# A nanobody against the aromatic face of a cold-shock domain

A binder to this site on a bacterial cold-shock domain (CSD) protein had to cover two chemically different surfaces at once. Aromatic side chains lay exposed on the β-strands, while the loops around them were rich in lysine and arginine, whose charges are costly to withdraw from water. The structures and binding effects described here, however reasonable, were all computed and never measured.

Target sequence: MSDVKIDGTVKWFNPRKGYGFIATPDGRDIFVHYSSISGDGYKTLAEGDSVIFDIVEGDKGLRAENVIPKSASTTEEPVTEEQATEEVES

Starting nanobody: EVQLAESGGGLVEPGGSLRLSCAASGRGFWIVDMGWGRQAPGKQRELVATIALRGNTDYVDSVKGRFTISRDNAKNTVYLQMNSLKPEDTAVYYCNAKAINAREERLESWGQGTQVTVSS

Predicted starting complex, target first:
């Protein structure tokens, strides 16, 4: 389904457990699993990060997919200086 | 409500192995932590192994190196591989699941239990 990207703010995220919630401007809290975070390196979010994402509805509730942080305030990991062609999921 | 179905218990000789499994089901929540507790006769139930959604595990000292917890997130199923079993491991083993719903309410549920008996 072609989707409308949703803006949100990370309400909280536990990087070691791998899940959290994103707040939307209309007052909803959306579950996010670490594997749904886009990008390279260690997949995590920080409280207060601005993100864009897709909402998926399922029998468990609303879940975020394709979460893209708008800022560089994610948990840092050492990465090579050169941009690799392939993302490494971990 | 989280529904839990355990299996895999039985009678085994000391030094033997058993594998427990537990499937979690229900709607309106995500299963975030799973684990196993046990209750020996006359004792309080205790958690012995836990596994987080991302795969981090934790064990009590008495089972480290002998028990291995794992999970299949697609099936919401947790497993406990129990090796080098001792008579002191005899207990009813209960599946444990912690869940969170869209209102961030946390739920904890225990299964009906499966008997593990280690006897020569």
């Amino acid at each position: 389904m072609s989707d409308v990207k949703i803006d949100g703010t990370v309400k909280w995220f536990n990087p070691r457990k791998g899940y959290g919630f994103i707040a939307t401007p209309d007052g909803r809290d959306i579950f996010v699993h670490y594997s749904s975070i886009s990008g390279d390196g260690y997949k995590t979010l920080a409280e207060g990060d601005s993100v864009i994402f897709d909402i998926v509805e399922g029998d468990k509730g609303l879940r975020a997919e394709n979460v893209i942080p708008k800022s560089a305030s994610t948990t840092e990991e050492p990465v090579t200086e050169e941009q690799a062609t392939e993302e490494v999921e971990s | 409500e989280v529904q839990l179905a355990e299996s895999g218990g039985g009678l085994v000789e000391p030094g033997g192995s058993l594998r427990l499994s537990c499937a979690a089901s229900g709607r309106g929540f995500w299963i975030v932590d799973m684990g196993w507790g046990r209750q020996a006769p006359g004792k309080q139930r205790e958690l012995v192994a836990t596994i987080a959604l991302r795969g981090n595990t934790d064990y009590v000292d008495s089972v480290k190196g002998r028990f291995t917890i794992s999970r299949d997130n697609a099936k919401n199923t947790v497993y406990l591989q129990m090796n080098s079993l001792k008579p002191e491991d005899t207990a009813v083993y209960y599946c444990n699941a912690k869940a969170i719903n869209a209102r961030e309410e946390r739920l904890e549920s225990w299964g009906q239990g499966t008997q593990v008996t280690v006897s020569s």

Numbering ran sequentially along each chain, without an antibody scheme. Every substitution was made in the nanobody, and each candidate was compared with the current lead, initially the starting design.

## The basic loops facing CDR1 and CDR2

The first candidate carried R54K in CDR2. The arginine had hydrogen-bonded to the backbone of target P15, K17 and K43 and lain against R16, G18, Y34 and Y42. Grafting R54K onto the current lead loosened its predicted grip. Lysine no longer reached R16, Y42 or K43, suggesting that charge alone could not replace the broad guanidinium group.

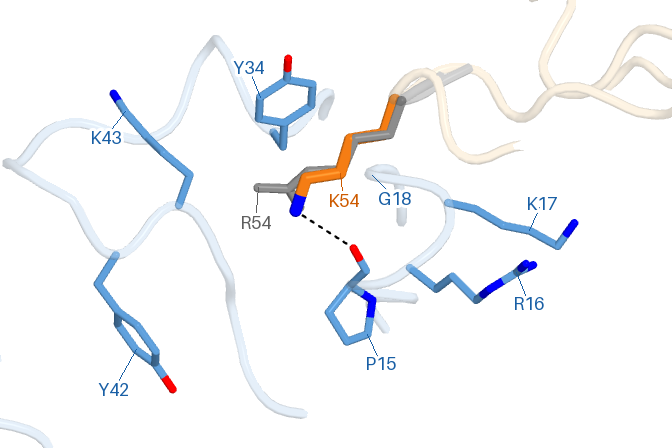
R54K beside target P15, K17, Y34, Y42 and K43, with the old side chain gray, the new one orange and target residues blue. Dashes in these pictures mark polar contacts in a single prediction; the text goes by what most predictions agree on, which may be fewer bonds.

G28T replaced a CDR1 glycine that shared a backbone hydrogen bond with target D59. The computed result was a gain in binding, and this candidate became the current lead. Threonine only grazed target K60, while the D59 bond and the contact of binder W30 with target L62 disappeared. The contacts did not explain the gain.

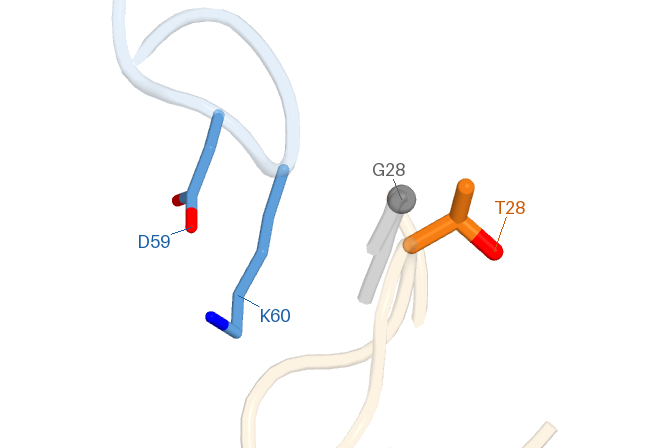
G28T with target D59 and K60.

A52Y enlarged a CDR2 residue resting against target K17. For predicted binding it was beneficial, and it was carried forward alongside G28T. Tyrosine kept the K17 contact, and target R16 gained a backbone hydrogen bond from binder T57 and a salt bridge with binder D58. The ring probably covered the lysine's aliphatic stem and helped seat CDR2.

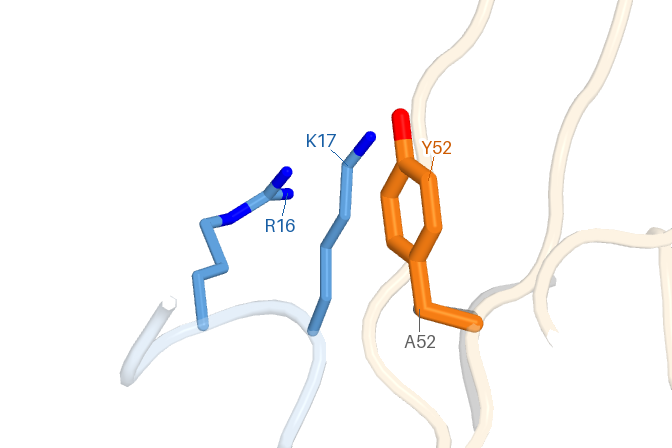
A52Y with target R16 and K17.

Y52D exchanged that ring beside target K17 for a carboxylate. The modelled grip loosened greatly. Aspartate found no stable partner, and despite some new contacts elsewhere, binder R54 lost its backbone bond to K17. Opposite charge was apparently no substitute for direct contact with the lysine.

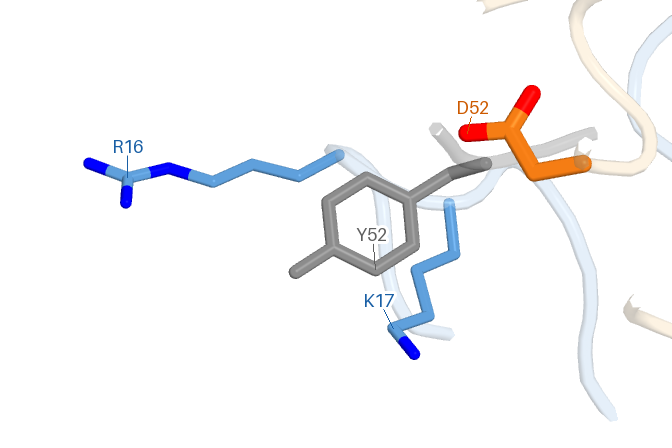
Y52D with target R16 and K17.

D33N neutralized the CDR1 aspartate that formed a salt bridge with target K17. The prediction was a large loss of binding relative to the current lead. Asparagine merely brushed target K17 and E89, and binder R54 and T57 lost contact with target R16. Since the two side chains are similar in size, the missing charge was the likely cause.

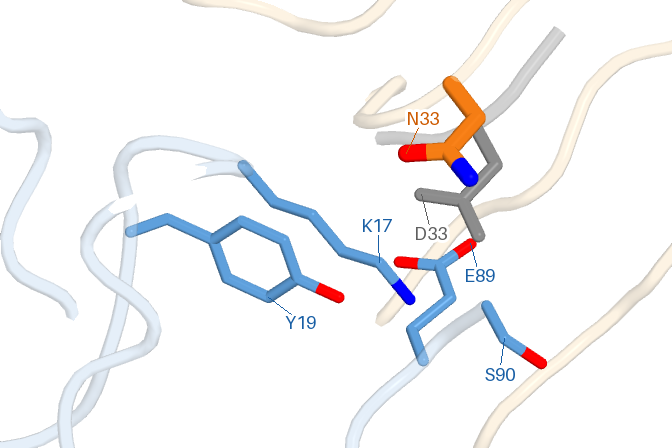
D33N with target K17, Y19, E89 and S90.

T28K put a positive charge where threonine had grazed target K60. Its computed effect on binding was about neutral, so threonine stayed. Lysine touched target D59 and K60 only lightly, consistent with a side chain left mostly in solvent.

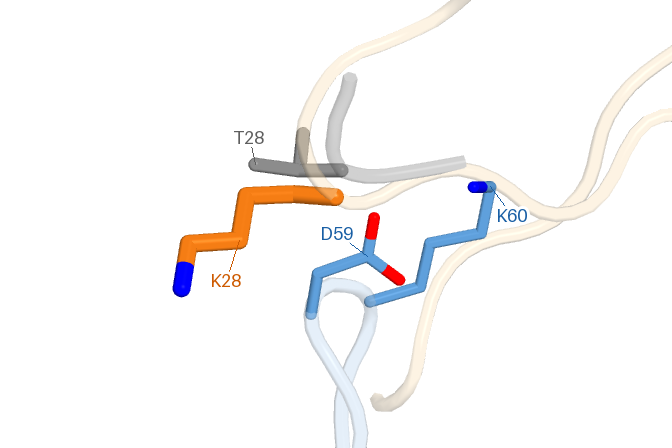
T28K with target D59 and K60.

N56R replaced a CDR2 asparagine that lay against target R16 and hydrogen-bonded to its backbone. The predicted grip was essentially unchanged, and the substitution was not kept. Arginine still leaned on R16 but brought like charges together, and the bonds from binder positions 56 and 57 were lost. The contacts did not show why this was tolerated.

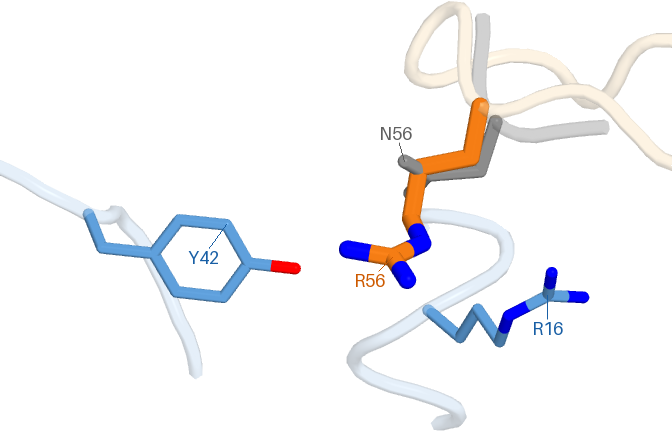
N56R with target R16 and Y42.

Y52S put a small hydroxyl side chain in place of the tyrosine against target K17. Modelled binding fell far below that of the current lead. Serine made no lasting contact, and binder R54, N56 and T57 all lost interactions with target R16. As with aspartate, a short polar group seemed unable to support this loop.

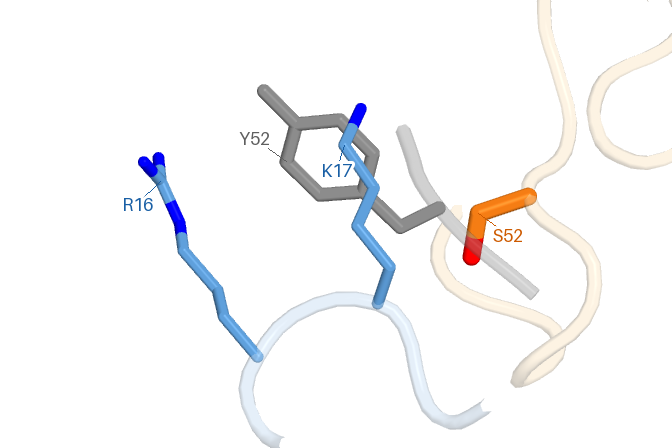
Y52S with target R16 and K17.

## The aromatic face and its margins

L53F altered a CDR2 leucine that rested on target Y19 and H33 and shared a backbone bond with K17. It was detrimental to predicted binding. Phenylalanine additionally reached target F31 but lost the K17 bond, so its bulk may have displaced the backbone.

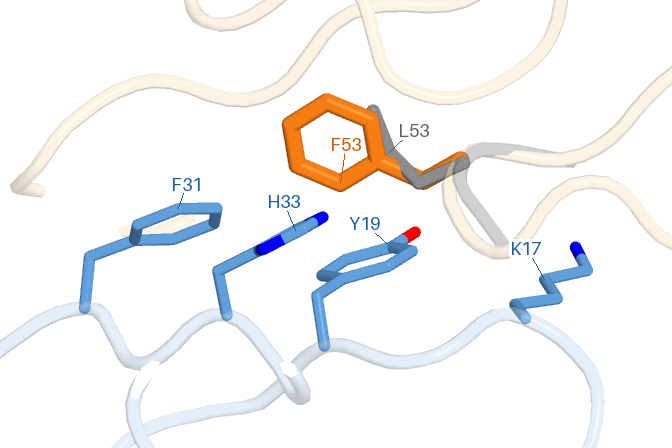
L53F with target K17, Y19, F31 and H33.

The next candidate combined G26E+E104Q. In CDR1, G26 had grazed target K60. In CDR3, E104 had touched target F21, hydrogen-bonded to W12 and formed a salt bridge with K11, but sat close to the negative D29. The pair tightened the computed grip, and both joined the current lead. E26 remained peripheral, while Q104 gave up K11, kept W12 and F21, and hydrogen-bonded to D29. Relief of charge repulsion was a plausible cause, although neither substitution was tested alone.

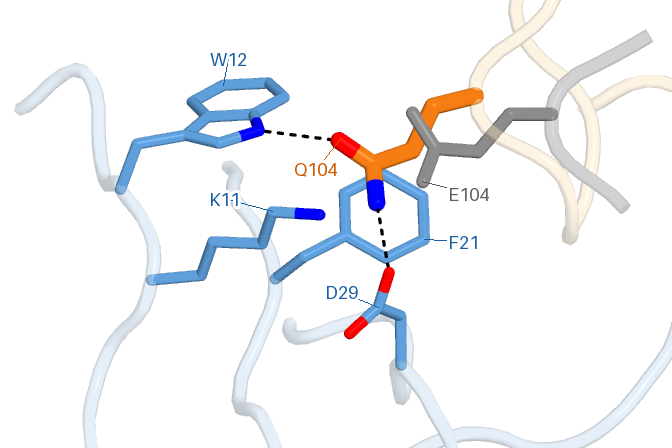
E104Q with target K11, W12, F21 and D29.

D33Y placed an aromatic ring where aspartate had paired with target K17. The result was a loss in predicted binding. Tyrosine lay along K17 and hydrogen-bonded to it, and new hydrophobic contacts appeared elsewhere, but the salt bridge and the backbone bond from binder R54 to K17 were gone. Like asparagine, it pointed to a need for negative charge.

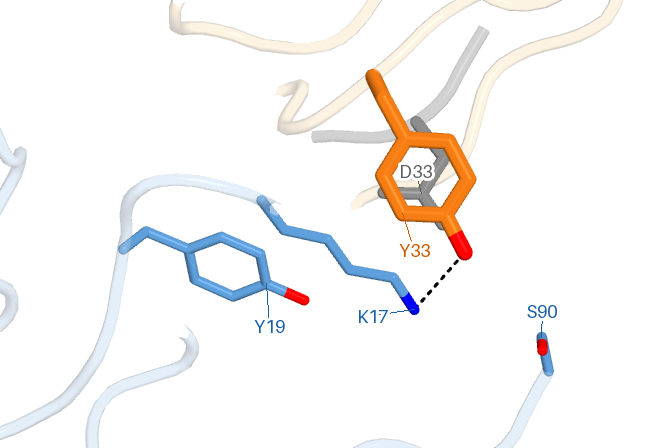
D33Y with target K17, Y19 and S90.

F29Y+L53D changed a CDR1 phenylalanine at the fringe of target K60 and the leucine against target Y19 and H33. Together they were detrimental to modelled binding. Y29 stayed marginal, D53 hydrogen-bonded to H33 but left Y19, and binder W30 lost target G61. Removing nonpolar cover from Y19 may have been responsible, though the effects could not be separated.

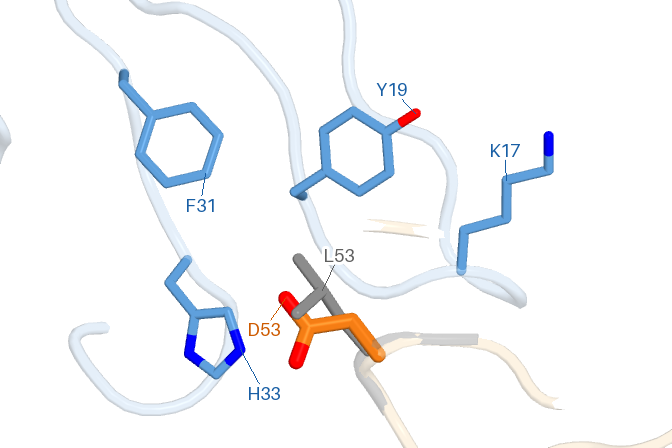
L53D with target K17, Y19, F31 and H33.

Q104P+R106E replaced CDR3 residues that hydrogen-bonded to target W12 and D29 (Q104) and to Y19 (R106). The predicted grip weakened sharply. Proline retained only the contact with target F21, and glutamate had no steady partner. The loss of these polar anchors probably mattered, but neither substitution could be blamed individually.

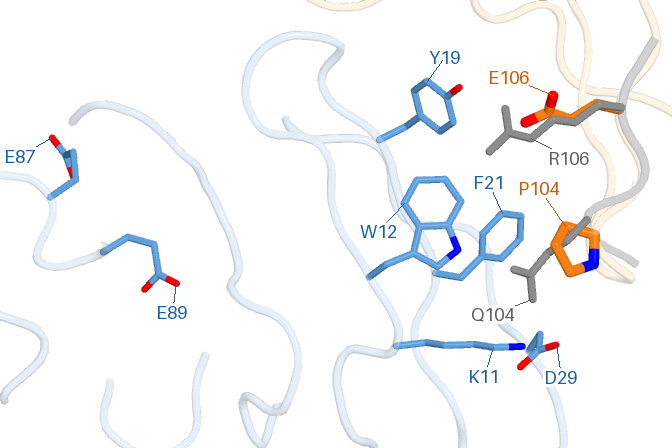
Q104P+R106E with target K11, W12, Y19, F21 and D29.

## The surroundings of target K17 and F31

Y52R replaced the tyrosine against target K17 with a long cationic side chain. Computed binding showed a loss relative to the current lead. Arginine preserved that contact, but the backbone bonds from binder R54 to K17 and from T57 to target R16 disappeared. Its length may have supplied cover that serine and aspartate could not, while its charge suited the basic loop poorly.

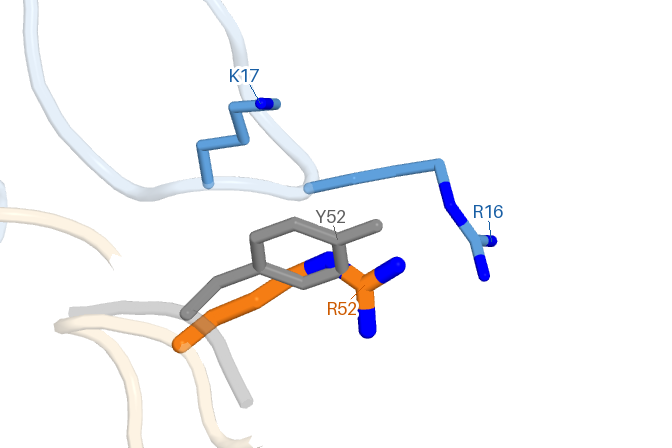
Y52R with target R16 and K17.

W30T+Y52F shortened the CDR1 tryptophan spanning target F31, K60 and G61 and removed the hydroxyl from the ring against target K17. The combination was detrimental to predicted binding. T30 reached only F31, F52 still met K17, and binder R54 lost a hydrogen bond to target Y42. New backbone bonds from binder E26 and R27 to K60 did not compensate. The smaller surface at position 30 was a likely, though unisolated, cause.

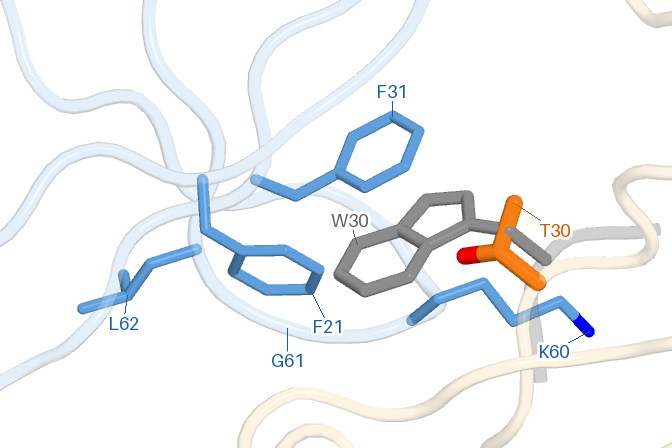
W30T with target F21, F31, K60, G61 and L62.

R54L made a nonpolar residue of the arginine that hydrogen-bonded to target P15, K17, Y42 and K43 and lay against G18 and Y34. The modelled grip loosened severely. Leucine kept the backbone bond to K17 and touched R16 and Y34, but could donate no side-chain hydrogen bonds. This probably explained why it cost more than lysine had.

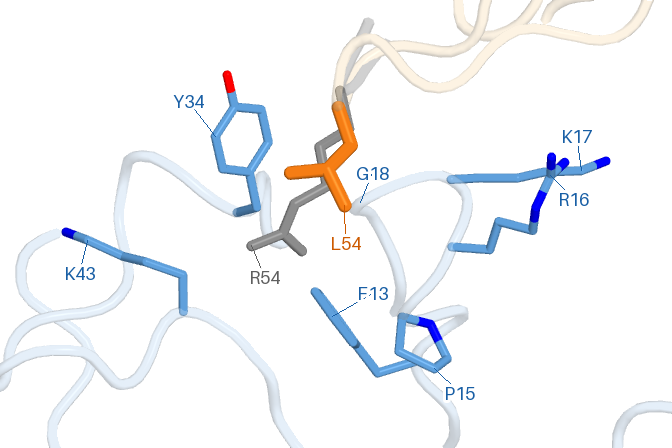
R54L with target P15, R16, K17, Y34 and K43.

Y52R+T57D changed the tyrosine against target K17 and the threonine whose backbone bonded to target R16. Predicted binding fell below that of the current lead. R52 touched both residues, placing its charge near that of R16, while D57 made no stable contact. The added acid evidently did not rescue arginine at position 52.

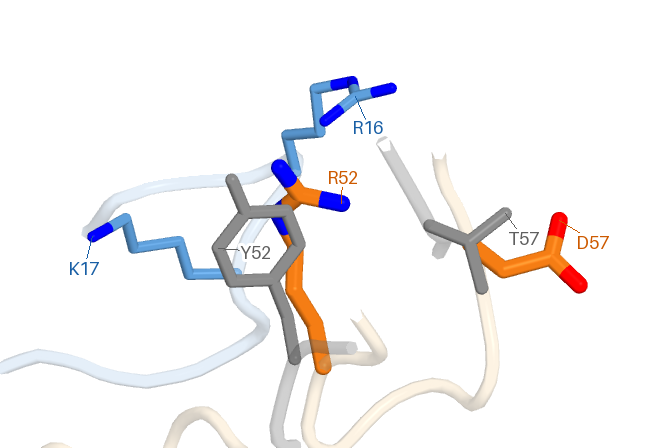
Y52R+T57D with target R16 and K17.

## What the target asked of a binder

The best design carried G26E+G28T+A52Y+E104Q. It was predicted to bind far better than the starting nanobody, with a confidently modelled interface.

Final nanobody: EVQLAESGGGLVEPGGSLRLSCAASERTFWIVDMGWGRQAPGKQRELVATIYLRGNTDYVDSVKGRFTISRDNAKNTVYLQMNSLKPEDTAVYYCNAKAINARQERLESWGQGTQVTVSS

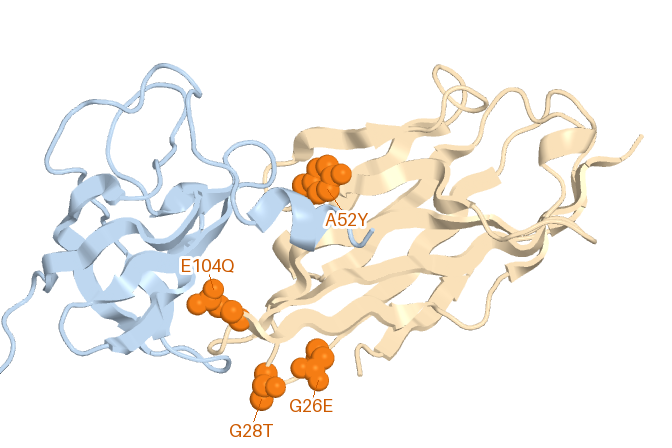
The final complex, with the target pale blue, the binder pale orange and side chains differing from the start as orange spheres.

At the target's loop around R16 and K17, the predictions favored a binder with aspartate at position 33 to pair with K17, tyrosine at 52 to lie against it, and arginine at 54 to hydrogen-bond with the surrounding backbone. They disfavored neutralizing position 33, short polar or cationic residues at 52, and lysine or leucine at 54.

On the aromatic face, they favored leucine at binder position 53 over a bulkier ring. With less certainty, because the evidence came from paired substitutions, they favored tryptophan at 30, a neutral amide at 104 beside target D29, arginine at 106 and no acid at 53. Binder V32 and I100 also covered this face but were never varied. Threonine was preferred to glycine at 28, although that position and 56 each tolerated a basic residue. Overall, the predictions favored keeping the aromatic rings covered and placing charge where it had a definite partner.